Recognition of a Selenomonas ruminantium protein by a nanobody

The target is a putative phage related protein from Selenomonas ruminantium.

Target sequence: MQYQNRWHREHRRVNLKPVHDRIRQLRLGLMLHSYIYYKLGKSIISDAKWDDRARELVRLQKKFPSVAKKVRFAKLYQDFDGSTGFHLAGEVDAAMIRKAHFLLAIEKEFSK

Starting nanobody, numbered sequentially along the chain: EVQLVESGGGLVQTGDSLRLSCAASGSLSDVREMAWFRQAPGKQRELVARVRKSGRLYYADFAKVRFTISRDTAKQTVYLQMSSLRPEDTAVYYCAVAAGGEEYWGQGTQVTVSS

Folding the sequences together gives this model.
């Protein structure tokens, strides 16, 4: 049996929008959770989950470099290796800061 | 103000081991991450290893096998055990700590590995 070859061949060449959207989602999430962790001293996701998402982003950026170059924050993430998010925490804008505080408020209400 | 002080660097031969230490000169609040970086002449500073408050570790690929990061949270000290040193490891090694929303850096300690 060809290991997943038939499925990958038929789906990957047709549509890269899921890759684009996933890279964007990962970039925004890593910045947001890094801000929460380093600047606010709080945590919504575990360190292991942050690392897993960082590793997935690094893999996607290596596999789809042309897509990664077109997604928002491409310059910030061009040398991202998944090692730390401290440099990401300082790059959040006002809207992300508001979202961070909103998520913390929601997390407190539903995680108690 | 709190300062980070690295020690343990020096001149060694290929294959040798060194242990670097980095201690804070005063109290740090809410330590979130402790890390080692290095910078060789003419190169960009690069992460070697870091440890988060939870104990979660990360190593650069060149460090995964040969280097071990550890810490003593009571002493506010982070260590880097380096083994099987190579000339390519020659650099200034910096410790860094993220605490209380701030970033602290030491002045660095030179490690030189001769052939």
């Amino acid at each position: 049996m060809q290991y997943q070859n038939r499925w990958h061949r038929e789906h990957r060449r047709v549509n890269l929008k899921p890759v684009h959207d996933r890279i964007r989602q990962l970039r925004l999430g890593l910045m947001l959770h890094s801000y929460i962790y380093y600047k606010l001293g709080k945590s919504i996701i575990s360190d292991a989950k942050w690392d897993d998402r960082a590793r997935e982003l690094v893999r996607l950026q290596k596999k789809f470099p042309s897509v990664a170059k077109k997604v928002r924050f491409a310059k910030l993430y061009q040398d991202f290796d998944g090692s730390t998010g401290f440099h990401l925490a300082g790059e959040v804008d006002a809207a992300m800061i508001r979202k961070a505080h909103f998520l913390l408020a929601i997390e407190k209400e539903f995680s108690k | 103000e709190v300062q980070l002080v690295e020690s343990g660097g020096g001149l060694v031969q290929t294959g040798d081991s060194l242990r670097l230490s980095c201690a804070a000169s005063g109290s740090l609040s809410d330590v979130r991450e402790m890390a080692w970086f290095r910078q060789a002449p003419g190169k960009q500073r690069e992460l070697v290893a870091r440890v988060r408050k939870s104990g979660r570790l990360y190593y650069a690929d060149f460090a995964k096998v040969r280097f071990t990061i550890s810490r003593d949270t009571a002493k506010q000290t982070v260590y880097l055990q380096m083994s099987s040193l190579r000339p390519e490891d020659t650099a200034v090694y910096y410790c860094a700590v993220a605490a209380g929303g701030e970033e602290y850096w030491g002045q660095g300690t030179q490690v030189t590995v001769s052939s």

All structures and binding outcomes described here are computed predictions, not measurements.

Trial 1 makes the replacement R50I in the binder's CDR2, and predicted affinity falls sharply. Arg50 forms a salt bridge with target Asp51 and a hydrogen bond to the backbone of target Ser83. Isoleucine has neither a charge nor a side-chain donor, which probably explains why the variant cannot be placed reliably on the target.

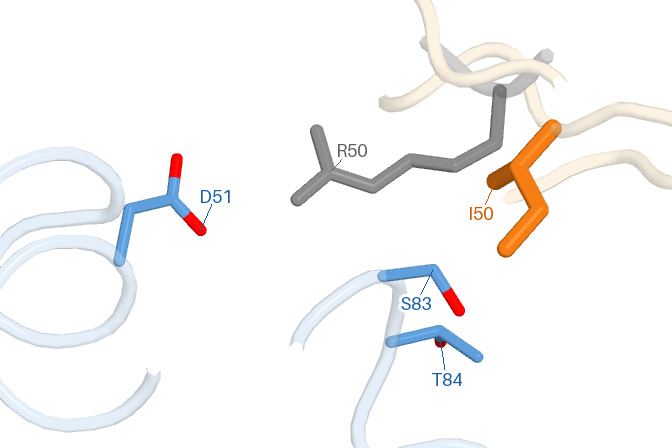
R50I beside target Asp51, Ser83 and Thr84, with the old side chain in gray, the new one in orange and target residues in blue. In every panel, a dashed line is a polar contact in that particular model; the text follows the consensus of the predictions, so the two can differ.

In trial 2, R32H in CDR1 brings a steep fall in predicted affinity. Binder Arg32 lies against target Tyr37 and Gly41, hydrogen bonding to the former through its own backbone and to the backbone of the latter. With histidine, no convincing binding mode emerges. The short ring may lack the reach of arginine.

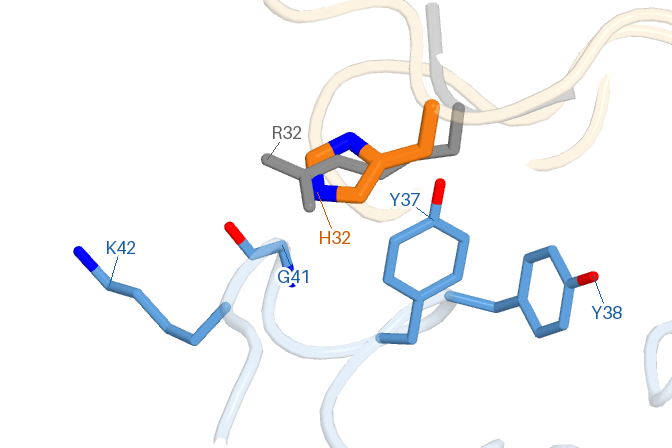
R32H near target Tyr37, Tyr38, Gly41 and Lys42.

Trial 3 combines R32Y+R56E+G101P, and predicted affinity falls far below that of the starting design. Besides losing Arg32, the binder gives up Arg56, which rests on target Asp47 and Ala48 and pairs with Asp51. A glutamate there would probably be repelled. Proline also constrains CDR3 where Gly101 grazes target Tyr38 and Lys39. The variant's placement is uncertain, and no single replacement can be blamed.

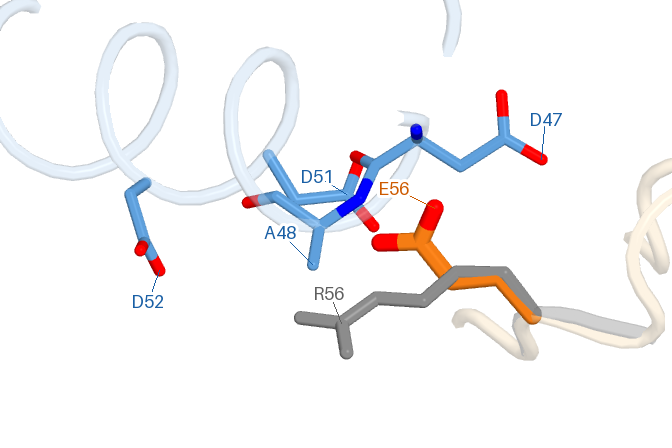
R56E, laid onto the earlier design's pose, with target Asp47, Ala48, Asp51 and Asp52.

With S54L in trial 4, predicted affinity falls. Ser54 of CDR2 hydrogen bonds to target Asp47, whereas leucine only brushes that residue. A small hydroxyl appears to suit the carboxylate better than a hydrocarbon does. The starting sequence remains the best design so far.

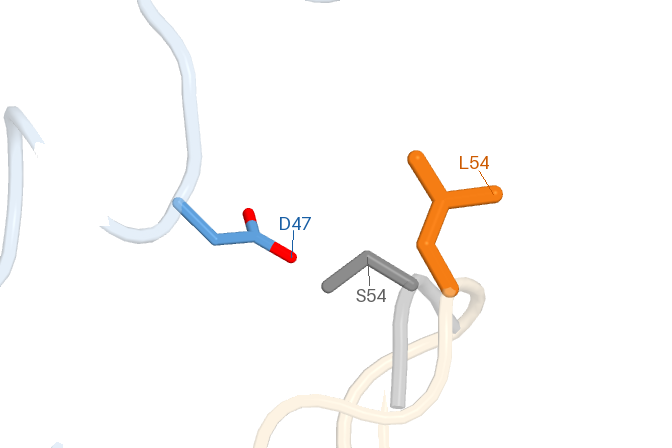
S54L next to target Asp47.

Trial 5 introduces Y58R+A98F, and predicted affinity rises. In CDR2, Tyr58 lies on target Gly82 and Ser83 and hydrogen bonds to the backbone of Asp81. Arg58 bonds to the backbone of Gly82 instead and rests against target Ser83 and Arg55, despite the like charge of the latter. In CDR3, Phe98 meets the same target rings as alanine, Tyr38 and Phe86. Binder Arg52 meanwhile trades its salt bridge with target Asp51 for a hydrogen bond to Tyr38. Either replacement could account for the gain, and both are carried forward.

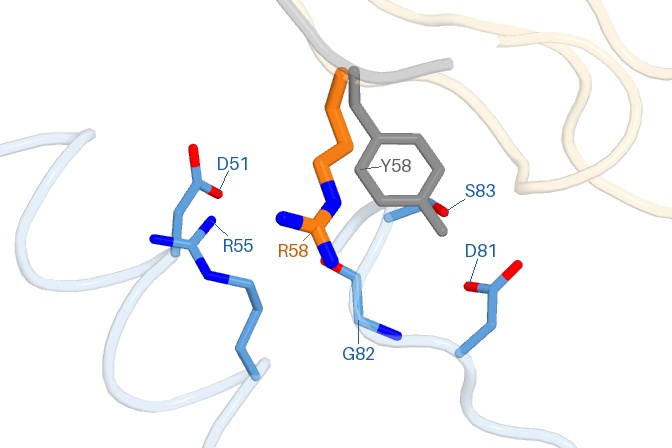
Y58R among target Asp51, Arg55, Asp81, Gly82 and Ser83.

For E33G+K53M, in trial 6, predicted affinity falls steeply. Glu33 of CDR1 hydrogen bonds to target Tyr38 and Thr84, while Lys53 of CDR2 bonds to target Tyr37 through its backbone. The variant has no dependable placement. Methionine could keep a backbone bond, but glycine removes a whole side chain and may loosen the loop, making it the likelier, though unproven, cause.

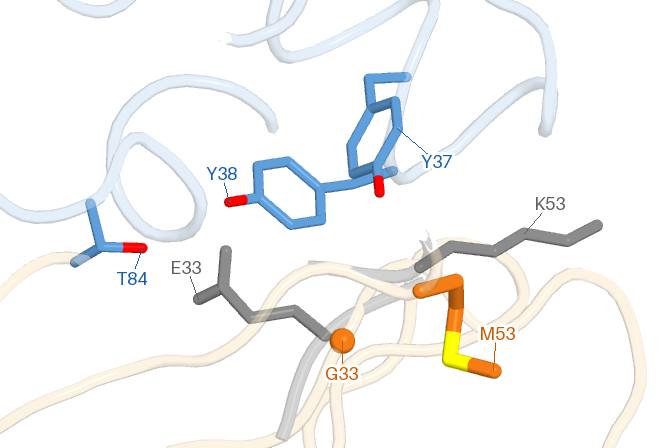
E33G+K53M, laid onto the earlier design's pose, with target Tyr37, Tyr38 and Thr84.

Trial 7 tests R52W+R56Y+F98A, and predicted affinity rises. Binder Trp52 gives up the salt bridge that arginine makes with target Asp47, but keeps the packing against Tyr37, Asp47 and Trp50 and the hydrogen bond to Tyr38. Binder Tyr56 covers target Asp47, Ala48 and Asp51, with a hydrogen bond to Asp51 in place of a salt bridge. The restored Ala98 still touches target Tyr38 and Phe86. Aromatic side chains bearing a donor seem to suit this acidic helical surface, perhaps because they offer broad, rigid faces while satisfying polar partners. All three replacements enter the best design so far, their separate effects unresolved.

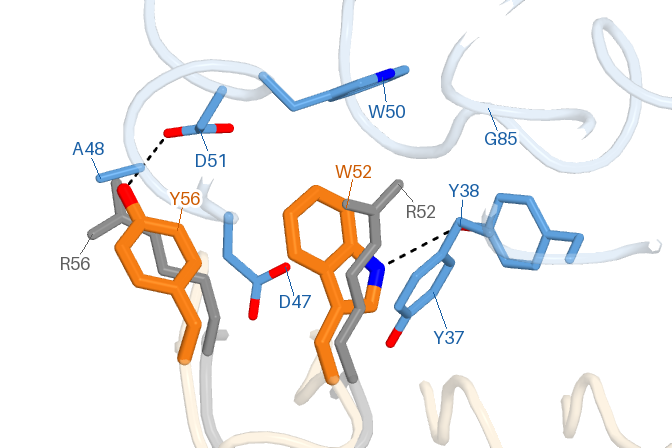
R52W+R56Y against target Tyr37, Tyr38, Asp47, Ala48, Trp50 and Asp51.

In trial 8, E103Y leaves predicted affinity essentially unchanged. Glutamate and tyrosine at this CDR3 position both lean on target Phe86. Elsewhere, a hydrogen bond to the backbone of target Gly82 passes from binder Arg58 to Arg50, Trp52 loses its bond to target Tyr38, and Ala98 leaves Phe86. Any benefit from the new ring may be offset by these shifts, and Glu103 stays.

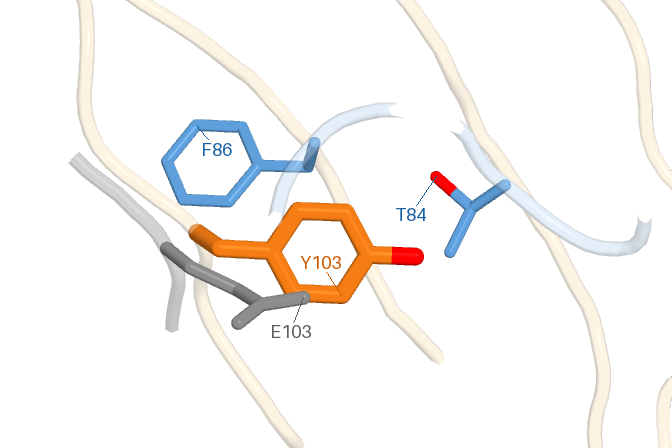
E103Y beside target Thr84 and Phe86.

Trial 9 pairs W52R+E103D, and predicted affinity falls. Binder Arg52 regains the salt bridge with target Asp47 and bonds to Tyr38, but lacks the tryptophan's contact with target Trp50. Asp103 touches target Phe86 as glutamate does, and binder Arg32 loses some packing against Tyr38. The result suggests that the indole is worth more than the ion pair, although the shorter side chain at 103 may share responsibility.

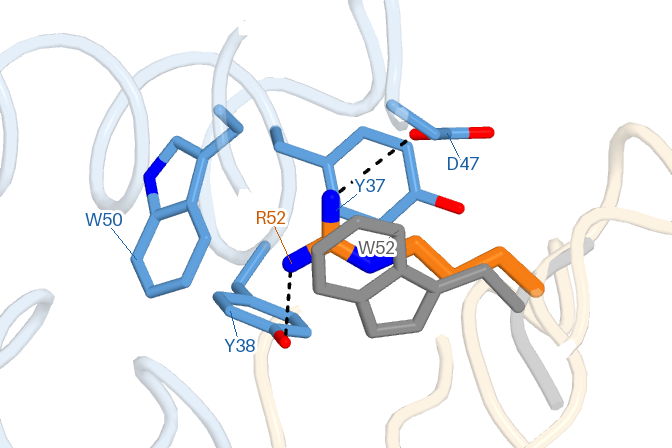
W52R with target Tyr37, Tyr38, Asp47 and Trp50.

When trial 10 makes K53M alone, predicted affinity falls. Both residues hydrogen bond to target Tyr37 through the binder backbone, so the contacts do not explain the loss. It is milder than in trial 6, consistent with additional harm from Gly33 there, though the surrounding sequence differs.

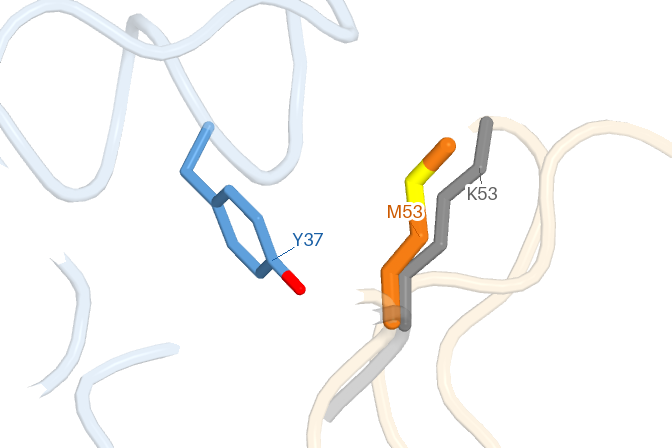
K53M next to target Tyr37.

R58P follows in trial 11, with a large fall in predicted affinity. In the best design so far, binder Arg58 forms a salt bridge with target Asp51, lies along Arg55 and bonds to the backbone of Gly82. Proline makes only glancing contact, and binder Trp52 loses its hydrogen bond to target Tyr38. Proline may also distort the local backbone.

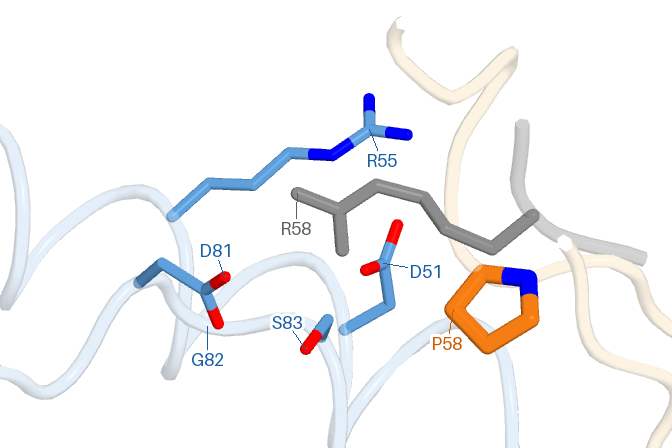
R58P near target Asp51, Arg55, Gly82 and Ser83.

Trial 12 makes R58L+E102F, and predicted affinity falls. Binder Leu58 rests on target Ser83 but cannot reproduce the polar bonds of arginine. Position 102 in CDR3 hardly reaches target Phe86 with either side chain, so the loss more plausibly arises at 58. Neither replacement is kept.

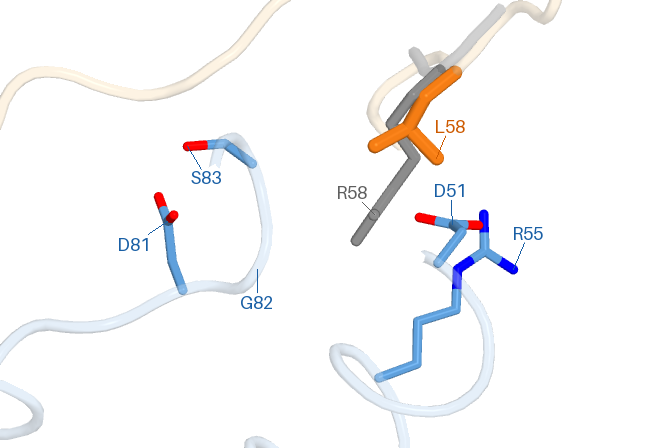
R58L near target Asp51, Arg55, Gly82 and Ser83.

With E33N in trial 13, predicted affinity rises. Binder Asn33 keeps the hydrogen bond to target Tyr38, without glutamate's packing on that ring or its bond to Thr84. Binder Arg50 also loses its salt bridge with target Asp51, and Trp52 its contacts with target Tyr38 and Trp50. These losses do not account for a gain. One possibility is that a neutral amide is less costly to bury than a carboxylate, particularly near an acidic surface. Asn33 joins the best design so far.

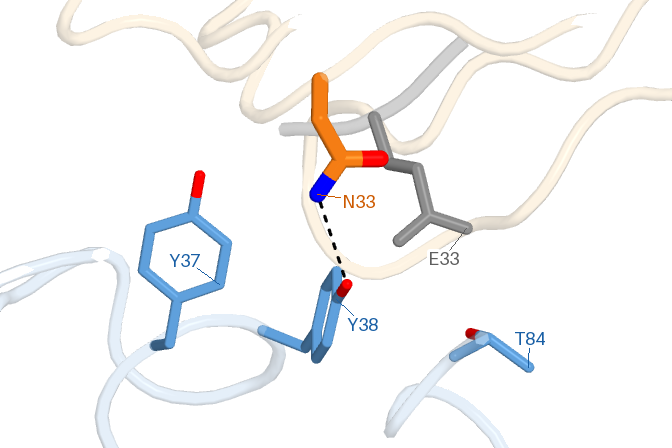
E33N beside target Tyr37, Tyr38 and Thr84.

Trial 14 introduces Y56W+G101A, and predicted affinity falls sharply. Binder Trp56 still hydrogen bonds to target Asp51 but, unlike tyrosine, does not pack against it. Ala101 loses the backbone hydrogen bond that Gly101 now makes to target Lys39, and only skims Tyr38 and Phe86. A hydrogen bond from binder Arg32 moves from the backbone of target Gly41 to that of Tyr37, while Arg58 settles against Asp51. The larger ring may fit poorly, or CDR3 may need the flexibility of glycine.

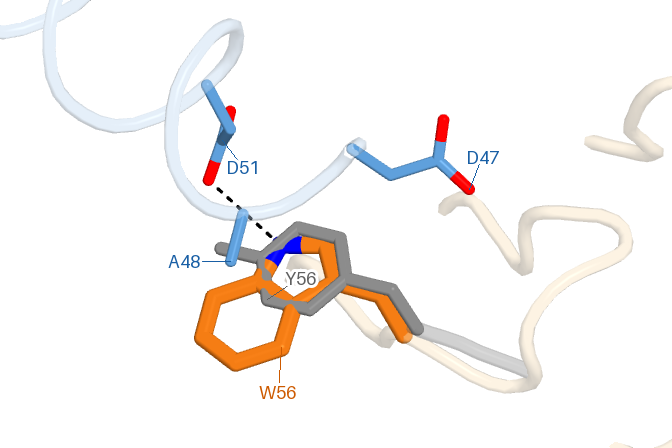
Y56W against target Asp47, Ala48 and Asp51.

In trial 15, S54Y+A98I produces a steep fall in predicted affinity. Binder Tyr54 forfeits serine's hydrogen bond to target Asp47, while Ile98 adds target Phe86 to alanine's contact with Tyr38. Together with the leucine of trial 4, this suggests that position 54 needs a short donor, although crowding by the branched isoleucine cannot be excluded.

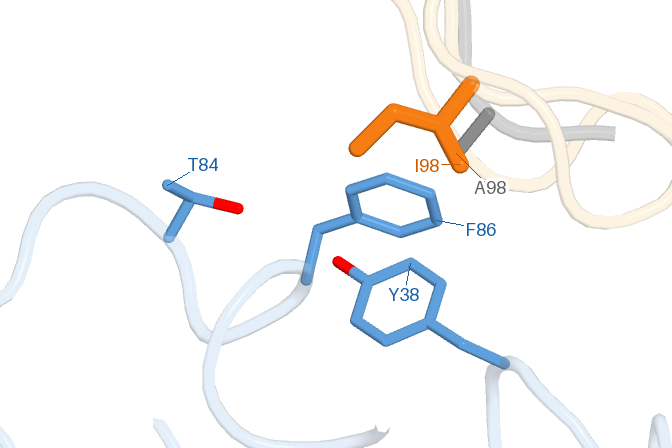
A98I with target Tyr38, Thr84 and Phe86.

Trial 16 combines D30T+Y56H+E103A, and predicted affinity falls greatly. In CDR1, Thr30 loses aspartate's faint contact with target Gly41. Binder His56 keeps tyrosine's packing partners and its hydrogen bond to target Asp51, and Ala103 still meets target Phe86. Such similar contacts leave the loss unexplained, though the smaller side chains may bury less surface.

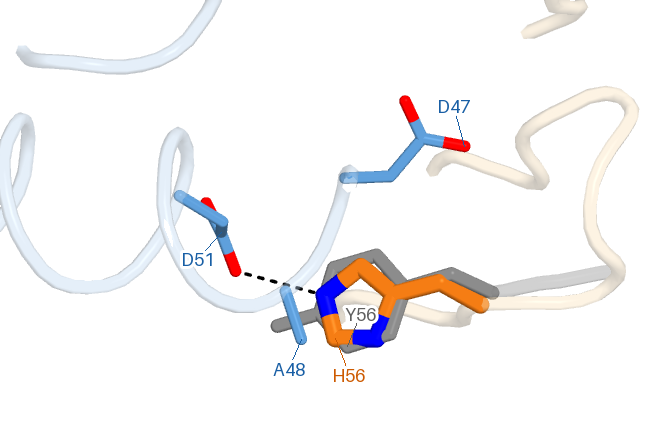
Y56H against target Asp47, Ala48 and Asp51.

Trial 17 makes Y56R alone, and predicted affinity falls sharply. Without binder Tyr56 spread over target Asp47, Ala48 and Asp51, the complex has no well-defined arrangement. Arginine is accommodated here in the starting design, so its effect apparently depends on its neighbors. In the present setting, the phenol ring seems more useful than a complementary charge.

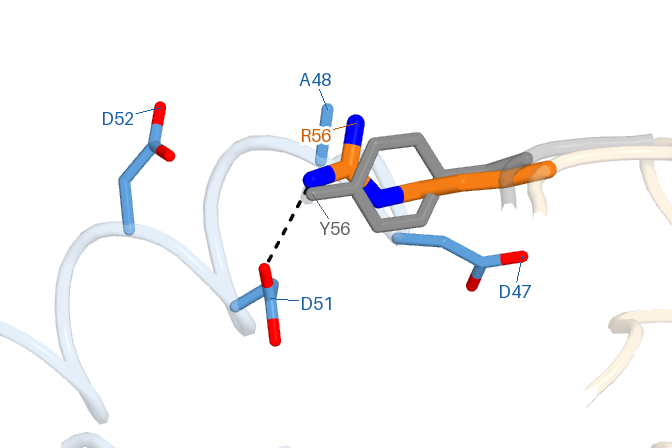
Y56R near target Asp47, Ala48, Asp51 and Asp52.

The best design overall comes from trial 13 and carries E33N+R52W+R56Y+Y58R. Its predicted affinity is far above that of the start, and its interface is modelled with confidence.

Final sequence: EVQLVESGGGLVQTGDSLRLSCAASGSLSDVRNMAWFRQAPGKQRELVARVWKSGYLRYADFAKVRFTISRDTAKQTVYLQMSSLRPEDTAVYYCAVAAGGEEYWGQGTQVTVSS

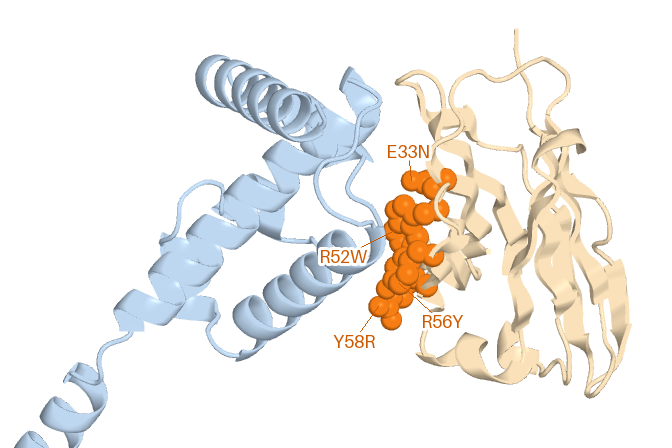
The whole final complex, with the target in pale blue, the binder in pale orange and side chains that differ from the start as orange spheres.

The predictions favor a binder whose CDR2 covers the target helix at Asp47, Ala48 and Asp51 with aromatic faces and hydrogen bond donors. Tyrosine at binder position 56 has direct support, while tryptophan at 52 is supported only in combination with other replacements. Around them, the preferred residues are a small Ser54 for target Asp47, a long, cationic Arg58 for target Asp51, Arg50 for the backbone of target Ser83, and Lys53 for reasons the contacts do not reveal. In CDR1, Arg32 spans target Tyr37 and Gly41, and a neutral Asn33 serves target Tyr38. In CDR3, Ala98 suffices against target Tyr38, Gly101 offers its backbone to target Lys39, and position 103 accepts glutamate or tyrosine beside target Phe86.

The predictions disfavor aliphatic replacements at binder positions 50, 53 and 54, histidine at 32, proline at 58 and a return to arginine at 56. Glycine at 33, leucine at 58, other rings at 56 and replacements of Gly101 are suspect, though each appears only alongside other changes. Acidic as this site is, shape and well-placed hydrogen bonds appear to be a better guide to predicted affinity than positive charge alone.